# YukD minibinder: residue replacements, round by round

Target, YukD from Acetatifactor: MAANKAIITLNLVSMGISHDLEVPLDISANELCAALFQRYMPDRDSDVQQYYLKSERPIALLRGERTLREYGLRDGSVINITR

Starting minibinder: NNEEEEEEKIQRKILDFIDFAIESVRKAKGKKGKKAAKELIEKVRKLLSPYFSKYFEEIITFEELEEMLEDILEDQ

Predicted starting complex, target first:
Amino acid sequence: MAANKAIITLNLVSMGISHDLEVPLDISANELCAALFQRYMPDRDSDVQQYYLKSERPIALLRGERTLREYGLRDGSVINITR
Amino acid sequence: NNEEEEEEKIQRKILDFIDFAIESVRKAKGKKGKKAAKELIEKVRKLLSPYFSKYFEEIITFEELEEMLEDILEDQ
Repeated sequence: MAANKAIITLNLVSMGISHDLEVPLDISANELCAALFQRYMPDRDSDVQQYYLKSERPIALLRGERTLREYGLRDGSVINITR
Repeated sequence: NNEEEEEEKIQRKILDFIDFAIESVRKAKGKKGKKAAKELIEKVRKLLSPYFSKYFEEIITFEELEEMLEDILEDQ
């Protein structure tokens, strides 16, 4: 049975802040971005279009309706929120 | 593994190019910025070998990149 969640390292690049967190793999990149803004940047939610999610392991640009599983994210992946 | 390392180098270069395109659009404004971005994307599309085009399109299609750059221009 495939894993439903992964533990990733989240880097908020503009703030110099890093968190390890568990993310569901069957949500889209858009849903992840919205959830991360609500949790970590709620006063900047209107600026979401100016930020981009870049991953490591694998290297990807996370956007749109593709799921994190489709991108290949897994335990140990890195997600950078950058502008 | 040399093949995996080379693949990652190509992928990083593509992300660097996307970063460059985004910054170029942010520095330019209005129709000049949109025109410059489209010209850059078309030049890259025509010059990429089939081998590098594969990696590029796996990260973002050229159509998606144009849409992203247009969204950035509209939010400025």

The structures and every reported effect on binding were computed; none of it was measured in an experiment.

## Q11I + I22M

The first round replaced Gln11 and Ile22, both on the binder's helix 1, and predicted binding was weaker than for the parent, here the starting design. In the parent, Gln11 lay against the target's Ile59 and Ile22 against the target's Tyr52, which sits on a strand. With both replacements in place, the model settled on no trustworthy placement of the binder, so the new contacts cannot be read. Nor can the loss be assigned to one residue. The starting design stayed the parent.

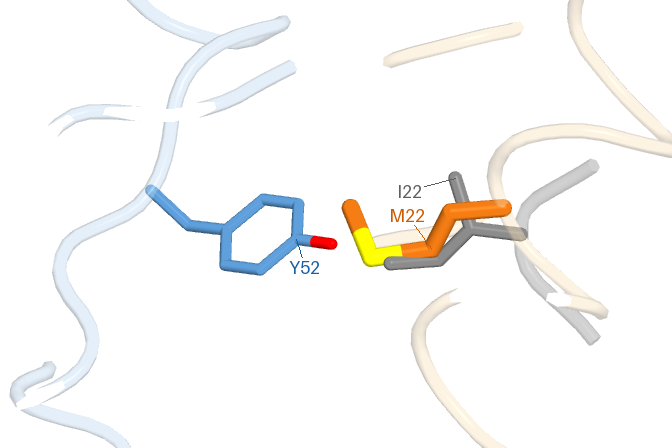
Close-up of I22M with the target's Tyr52; the old side chain is gray, the new one orange and the target blue. Dashes in these pictures mark polar contacts in a single prediction; only those that persist from model to model count as bonds in the text.

## T61P

Replacing Thr61, in the loop between the binder's helices 3 and 4, with proline made predicted binding stronger. Thr61 had no lasting contact with the target, whereas Pro61 rested on the target's Arg66. Nearby, the binder's Glu57 gained a salt bridge to Arg66 and a hydrogen bond to it from its own backbone. There were costs on helix 1: Glu8 left the target's Ile59 and came near Glu56, a like charge, and Arg26 lost a hydrogen bond to the Gln50 side chain. Proline's stiffness may have helped to hold the loop in place. The T61P design became the parent.

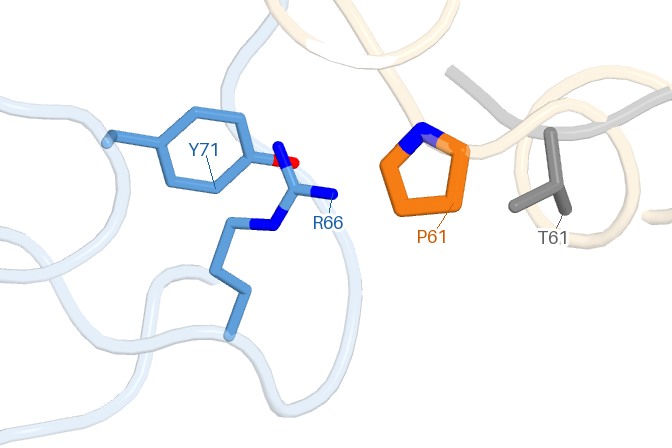
Close-up of T61P with the target's Arg66 and Tyr71, the old binder laid onto the new pose.

## I60L

This round replaced the neighboring loop residue, Ile60, with leucine, and predicted binding was much weaker. The contacts do not show why: both side chains packed against the target's Leu61. The two are equally greasy and the same size, so the difference may be one of shape, since isoleucine branches right next to the backbone and leucine one carbon further out. The parent was unchanged.

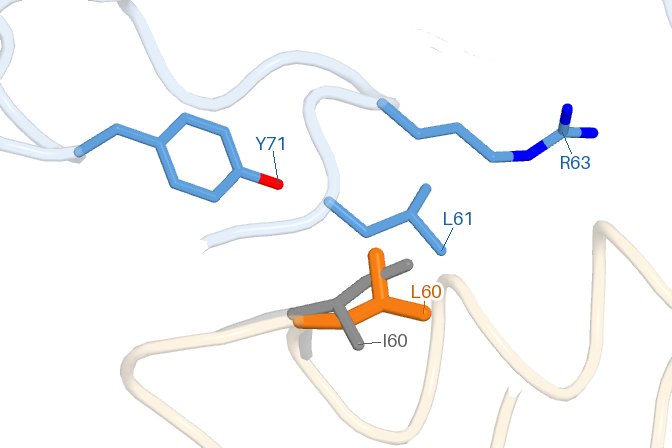
Close-up of I60L with the target's Leu61, Arg63 and Tyr71.

## I59L

The same swap one position earlier, at the end of the binder's helix 3, also left predicted binding much weaker. The binder's Ile59 packed against the target's own Ile59 and Ala60, and its backbone was hydrogen-bonded to the backbone of the target's Leu61. With Leu59, no reliable placement emerged, so the fate of those contacts is unknown. Leucine's different branching is again a possible reason. The T61P design remained the parent.

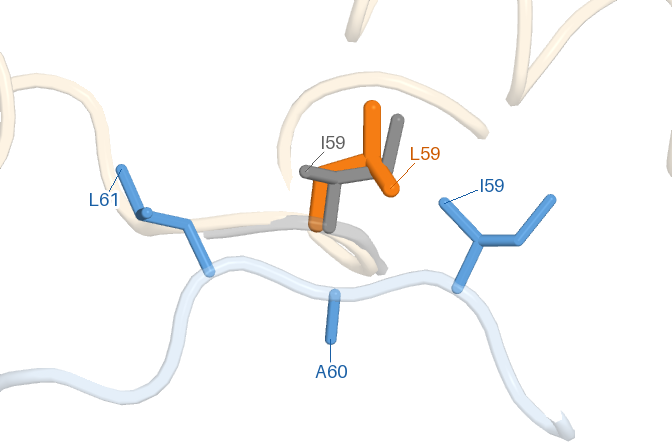
Close-up of I59L with the target's Ile59, Ala60 and Leu61.

## P61Q

Here the proline gained earlier was replaced with glutamine, and predicted binding was weaker. Gln61 still lay against the target's Arg66, so that contact alone was not enough. Further along, the binder's Asp71, on helix 4, lost its salt bridge to the target's Arg63. Glutamine is more flexible than proline, which may have left the loop less well held. Pro61 stayed in the parent.

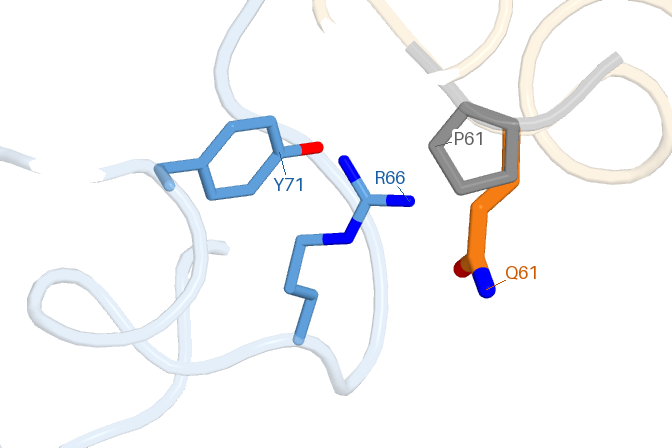
Close-up of P61Q with the target's Arg66 and Tyr71.

## R26L + M68H

Arg26 on helix 1 became leucine and Met68 on helix 4 became histidine; together they made predicted binding much weaker. The parent's Arg26 side chain was hydrogen-bonded to the backbone of the target's Gln50 and packed along the target's Arg83, despite the like charge. Met68 covered the target's Tyr52, Leu61 and Arg63. The modelled pose of the variant was too uncertain to show what replaced these contacts. Leucine cannot form a side-chain hydrogen bond, which may be part of the loss, but the pair cannot be separated here. The parent was kept.

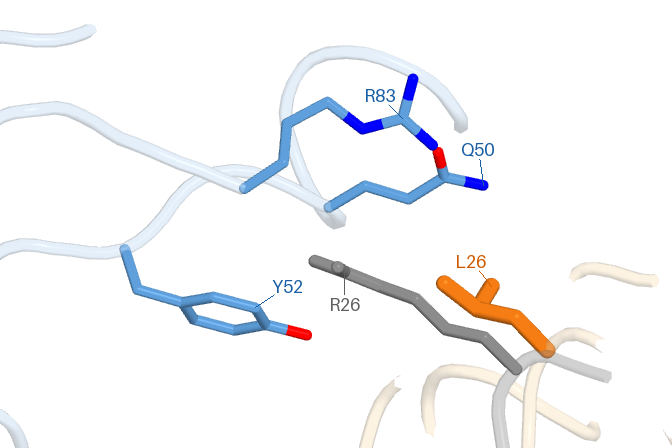
Close-up of R26L with the target's Gln50, Tyr52 and Arg83, the variant laid onto the earlier design's pose.

## R26I

With Arg26 alone replaced, this time by isoleucine, predicted binding was weaker. Ile26 made only slight contact with the target's Gln50, and both the hydrogen bond and the packing on Arg83 were gone. Elsewhere, the binder's Glu57 lost its salt bridge to the target's Arg66 and Met68 moved off Leu61. A new hydrogen bond from the binder's Asp19 to the target's Tyr52, and relief of the like charges at Glu8, did not make up for this. A greasy side chain cannot replace arginine's hydrogen bond, the likeliest reason. Arg26 stayed.

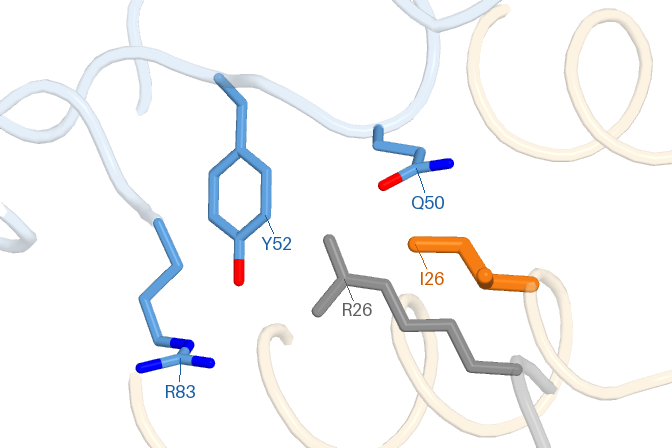
Close-up of R26I with the target's Gln50, Tyr52 and Arg83.

## L15M + L65F

This round paired Leu15 to methionine on helix 1 with Leu65 to phenylalanine on helix 4, and predicted binding was stronger. Leu15 had packed only on the target's Ile59; Met15 reached Lys54, Ile59, Ala60 and Leu61. Position 65 had no lasting contact with the target before or after. Two close approaches of like charge, Glu8 to the target's Glu56 and Arg26 to its Arg83, also eased. Methionine's long, flexible side chain suits a broad greasy patch, which may explain the wider contact, though the gain belongs to the pair. The design with both replacements became the parent.

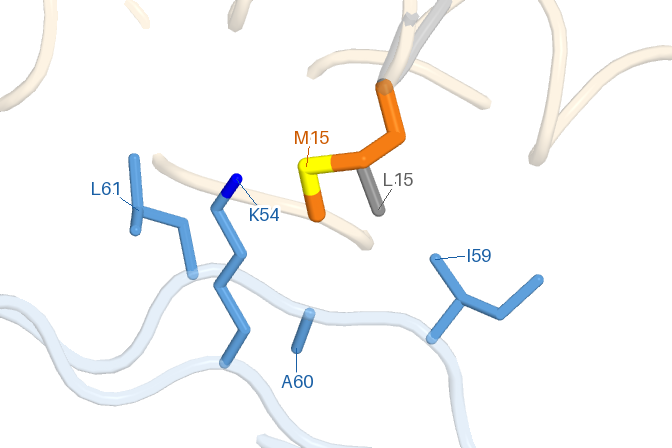
Close-up of L15M with the target's Lys54, Ile59, Ala60 and Leu61.

## D19A + E64Q

Asp19 on helix 1 was replaced with alanine and Glu64 on helix 4 with glutamine, and predicted binding came out much weaker. Asp19 had formed a salt bridge with the target's Lys54, while Glu64 had packed against the target's Gly64. No dependable pose was found for the variant. Alanine has no charge to offer Lys54, a plausible reason for at least part of the drop, but the round does not isolate it. Neither replacement was carried forward.

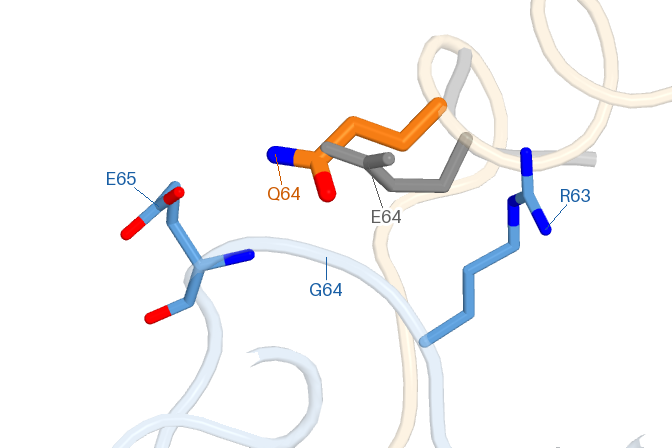
Close-up of E64Q with the target's Arg63, Gly64 and Glu65, the variant laid onto the earlier design's pose.

## I59V

Valine at position 59 left predicted binding about the same. Val59 no longer packed on the target's Ile59, but it kept Ala60 and the backbone hydrogen bonding with Leu61. Valine is slightly smaller than isoleucine yet branches at the same carbon, which may be why it was tolerated where leucine had not been. With no gain, the parent kept Ile59.

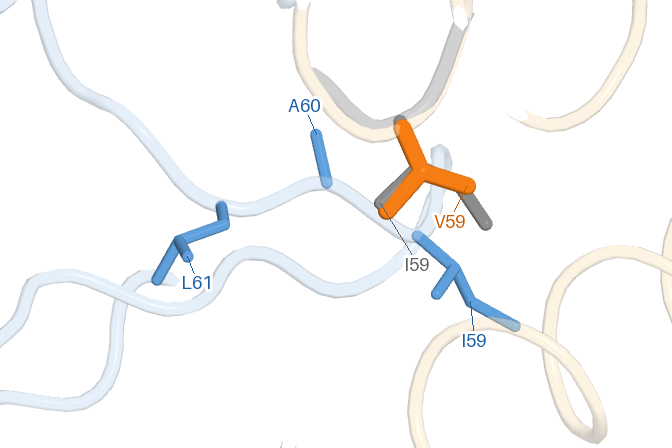
Close-up of I59V with the target's Ile59, Ala60 and Leu61.

## R26Q + I59L

Glutamine at 26 combined with leucine at 59 gave much weaker predicted binding. The contacts explain little of it. Gln26 kept the side-chain hydrogen bond to the backbone of the target's Gln50 and lost only the packing on Arg83. Leu59 kept every contact of the isoleucine, and the binder's Phe65 even picked up the target's Leu61. Leucine at 59 had done just as badly alone, so it may account for much of the drop; R26Q was not tested by itself. The parent did not change.

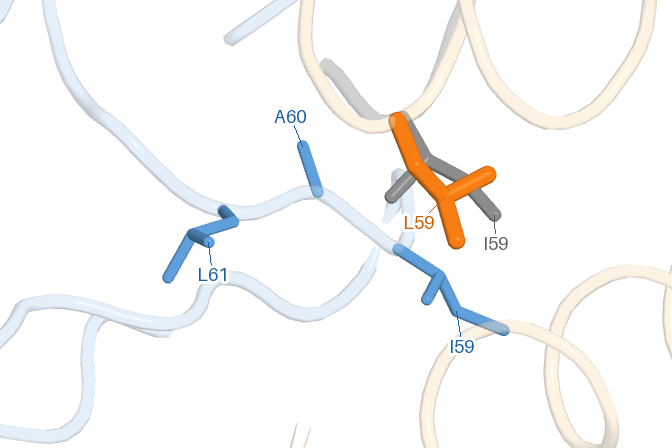
Close-up of I59L with the target's Ile59, Ala60 and Leu61.

## P61V + I72L

Pro61 became valine and Ile72, on helix 4, became leucine, with weaker predicted binding as the result. Pro61 had packed on the target's Arg66 and Tyr71, but Val61 made only light contact with Arg66. Position 72 was marginal throughout, its faint contact moving from the target's Tyr52 to Gln49 and Gln50. The binder's Arg26 again sat near the like-charged Arg83. Valine lacks proline's rigid ring, which may have cost the loop its hold, although I72L could have contributed. The parent kept Pro61 and Ile72.

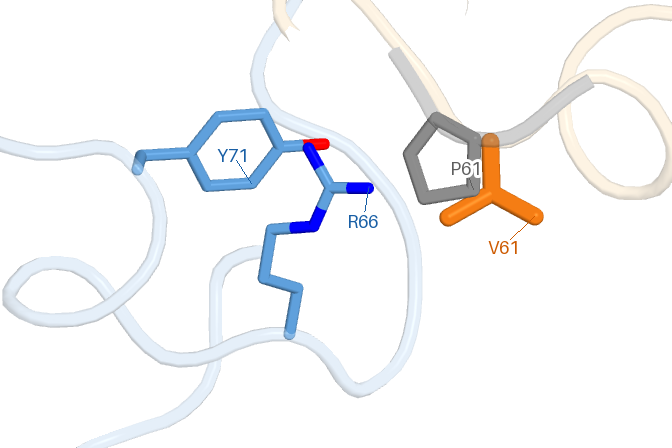
Close-up of P61V with the target's Arg66 and Tyr71.

## D19E + I60V

Asp19 was lengthened to glutamate and Ile60 trimmed to valine, and predicted binding was stronger. Glu19 kept the salt bridge to the target's Lys54, packed on Lys54 and Tyr52, and added a hydrogen bond to Tyr52. Val60 still packed on the target's Leu61 but gave up Arg63. Glutamate carries the same charge on a longer arm, which probably let it serve both target residues. The contacts point to D19E, but the two were never tested apart. Both entered the parent.

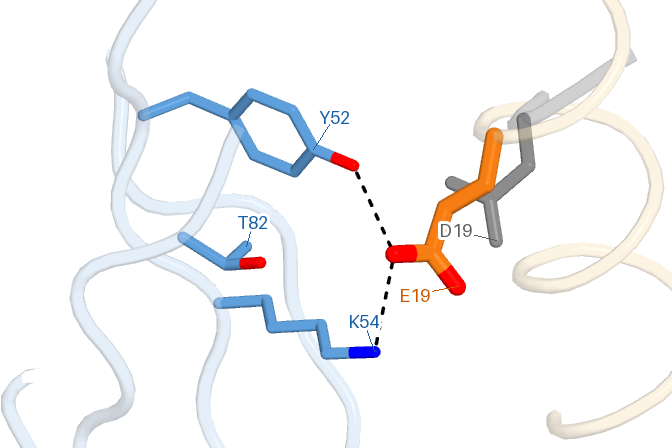
Close-up of D19E with the target's Tyr52, Lys54 and Thr82.

## Q11K + D71E

Replacing Gln11 with lysine and Asp71 with glutamate made no real difference to predicted binding. Lys11 packed on the target's Ile59 as Gln11 had, and Glu71 kept the salt bridge to the target's Arg63. One hydrogen bond, from the backbone of the binder's Glu58 to Arg66, was lost. Keeping the negative charge at 71 probably preserved that pairing. The parent stood.

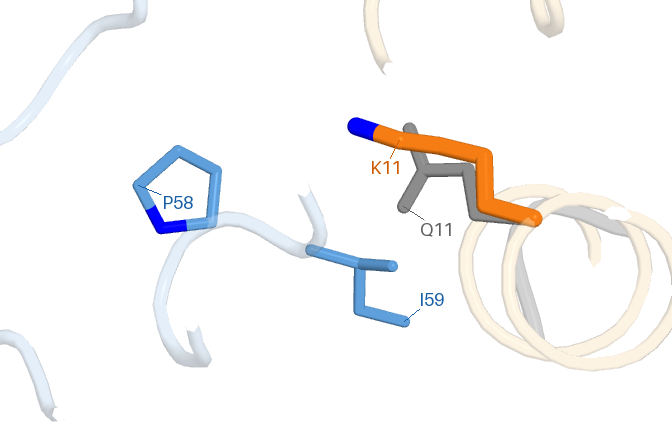
Close-up of Q11K with the target's Pro58 and Ile59.

## E8Y + I59V

Tyrosine at 8, near the start of helix 1, was combined with valine at 59, and predicted binding was again about level with the parent. Tyr8 packed on the target's Ile59, which Glu8 had only grazed, while Val59 let go of that same residue. The binder's Glu64 gained packing and a backbone hydrogen bond to the target's Arg63, but Arg26 left Arg83 and Glu58 lost its backbone bond to Arg66. These gains and losses may simply have offset each other. Neither replacement was adopted.

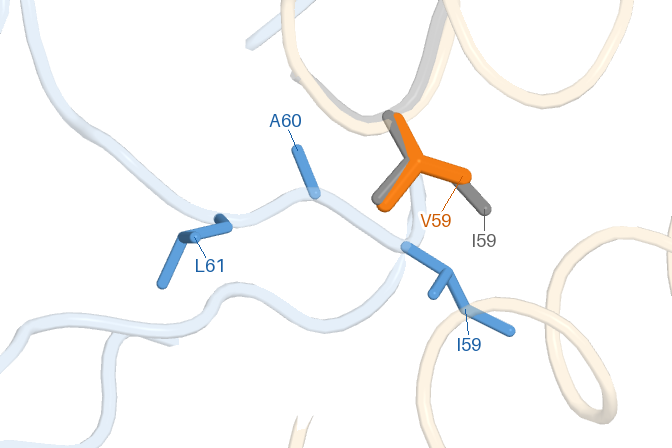
Close-up of I59V with the target's Ile59, Ala60 and Leu61.

## E57D

Shortening Glu57, on helix 3, to aspartate did not noticeably change predicted binding. Asp57 kept both the salt bridge to the target's Arg66 and the hydrogen bond from its backbone. A backbone bond from Glu64 to the target's Arg63 appeared as the one from Glu58 to Arg66 vanished. The retained negative charge is the likely reason so little changed. Glu57 stayed in the parent.

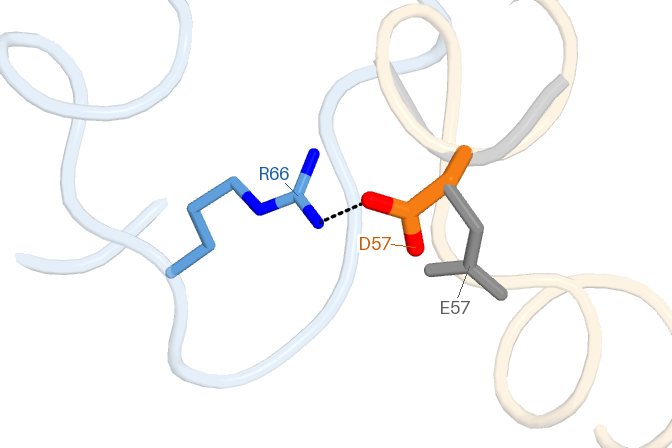
Close-up of E57D with the target's Arg66.

## I59F + E64P

Phenylalanine at 59 together with proline at 64 made predicted binding much weaker. Phe59 lost the target's Ile59 and Ala60 as well as the backbone pairing with Leu61, and merely brushed Arg66. Pro64 kept Gly64 and added Arg63, and Phe65 gained Leu61. The bulky aromatic ring was probably too large for the space isoleucine had filled, though E64P may share the blame. The parent was retained.

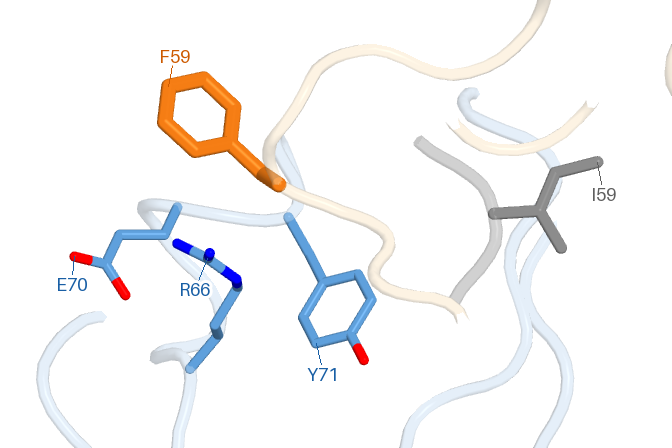
Close-up of I59F with the target's Arg66, Glu70 and Tyr71, the old binder laid onto the new pose.

## I22W + D71Q

Tryptophan replaced Ile22 and glutamine replaced Asp71, and predicted binding was weaker. Trp22 touched more of the target, packing on Gln50, Tyr52 and Arg83, but the binder's Arg26 lost both its hydrogen bond to the Gln50 backbone and its packing on Arg83. Met68 shifted from Tyr52 to Leu61. Gln71 held Arg63 by a hydrogen bond instead of a salt bridge, having no charge. The large tryptophan may have crowded out Arg26, but the effects of the pair cannot be divided. The parent was left as it was.

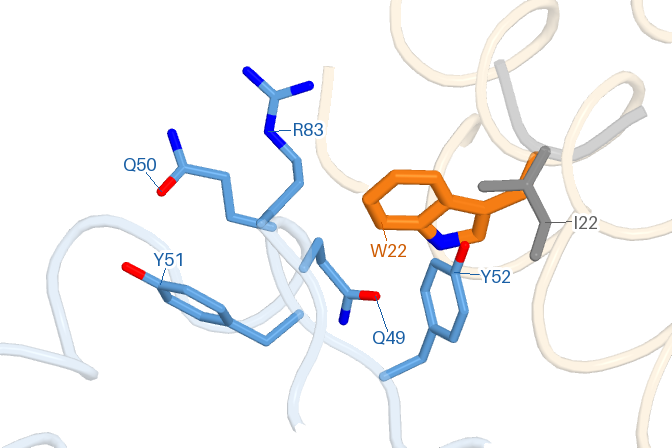
Close-up of I22W with the target's Gln49, Gln50, Tyr51, Tyr52 and Arg83.

## The overall best design

The best design was the parent from the D19E + I60V round. It carried T61P, L15M, L65F, D19E and I60V, and its predicted binding was much stronger than that of the starting design.

Best minibinder: NNEEEEEEKIQRKIMDFIEFAIESVRKAKGKKGKKAAKELIEKVRKLLSPYFSKYFEEIVPFEEFEEMLEDILEDQ

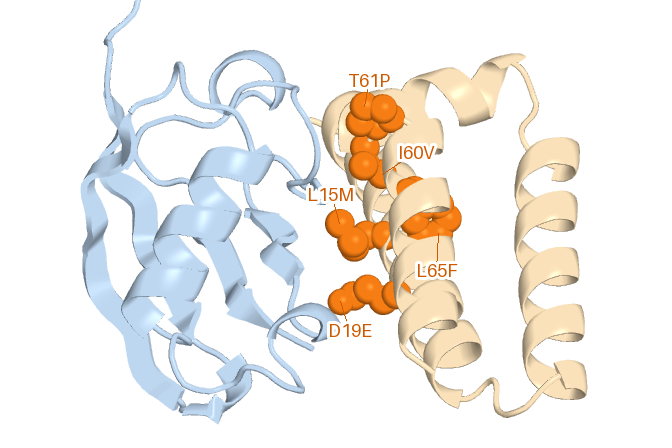
The whole final complex, target pale blue and binder pale orange, with the side chains that differ from the start as orange spheres.

## What this target wants from a binder

The predictions favor a helix 1 that sets greasy side chains beside well-placed charges. Position 15 appears to suit a long, flexible methionine across the target's Ile59, Ala60 and Leu61, though that gain came paired with L65F. Position 19 should carry a negative charge for Lys54, with glutamate looking better than aspartate because it also engages Tyr52; that evidence is paired too. Position 26 favors arginine, which bonds to the Gln50 backbone and lies along Arg83. Isoleucine there was weaker on its own. At position 22, isoleucine against Tyr52 remains the safest choice, since methionine and tryptophan each appeared only in weaker pairs.

The turn after helix 3 is the most sensitive region. Position 59 accepts isoleucine or valine, while leucine was much weaker alone and phenylalanine much weaker in a pair. Position 60 follows a similar pattern: leucine was much weaker, and valine was compatible with a gain. Proline at 61 is the clearest single improvement, and glutamine or valine in its place did less well.

Around the turn, negative charges suit the target's arginines: glutamate or aspartate at 57 for Arg66, and either at 71 for Arg63. What to avoid is losing those charges, putting greasy side chains where Arg26 sits, or assuming that a kept contact means a kept interface. Leucine at 59 and 60 could hold the same neighbors and still be predicted to bind much more weakly.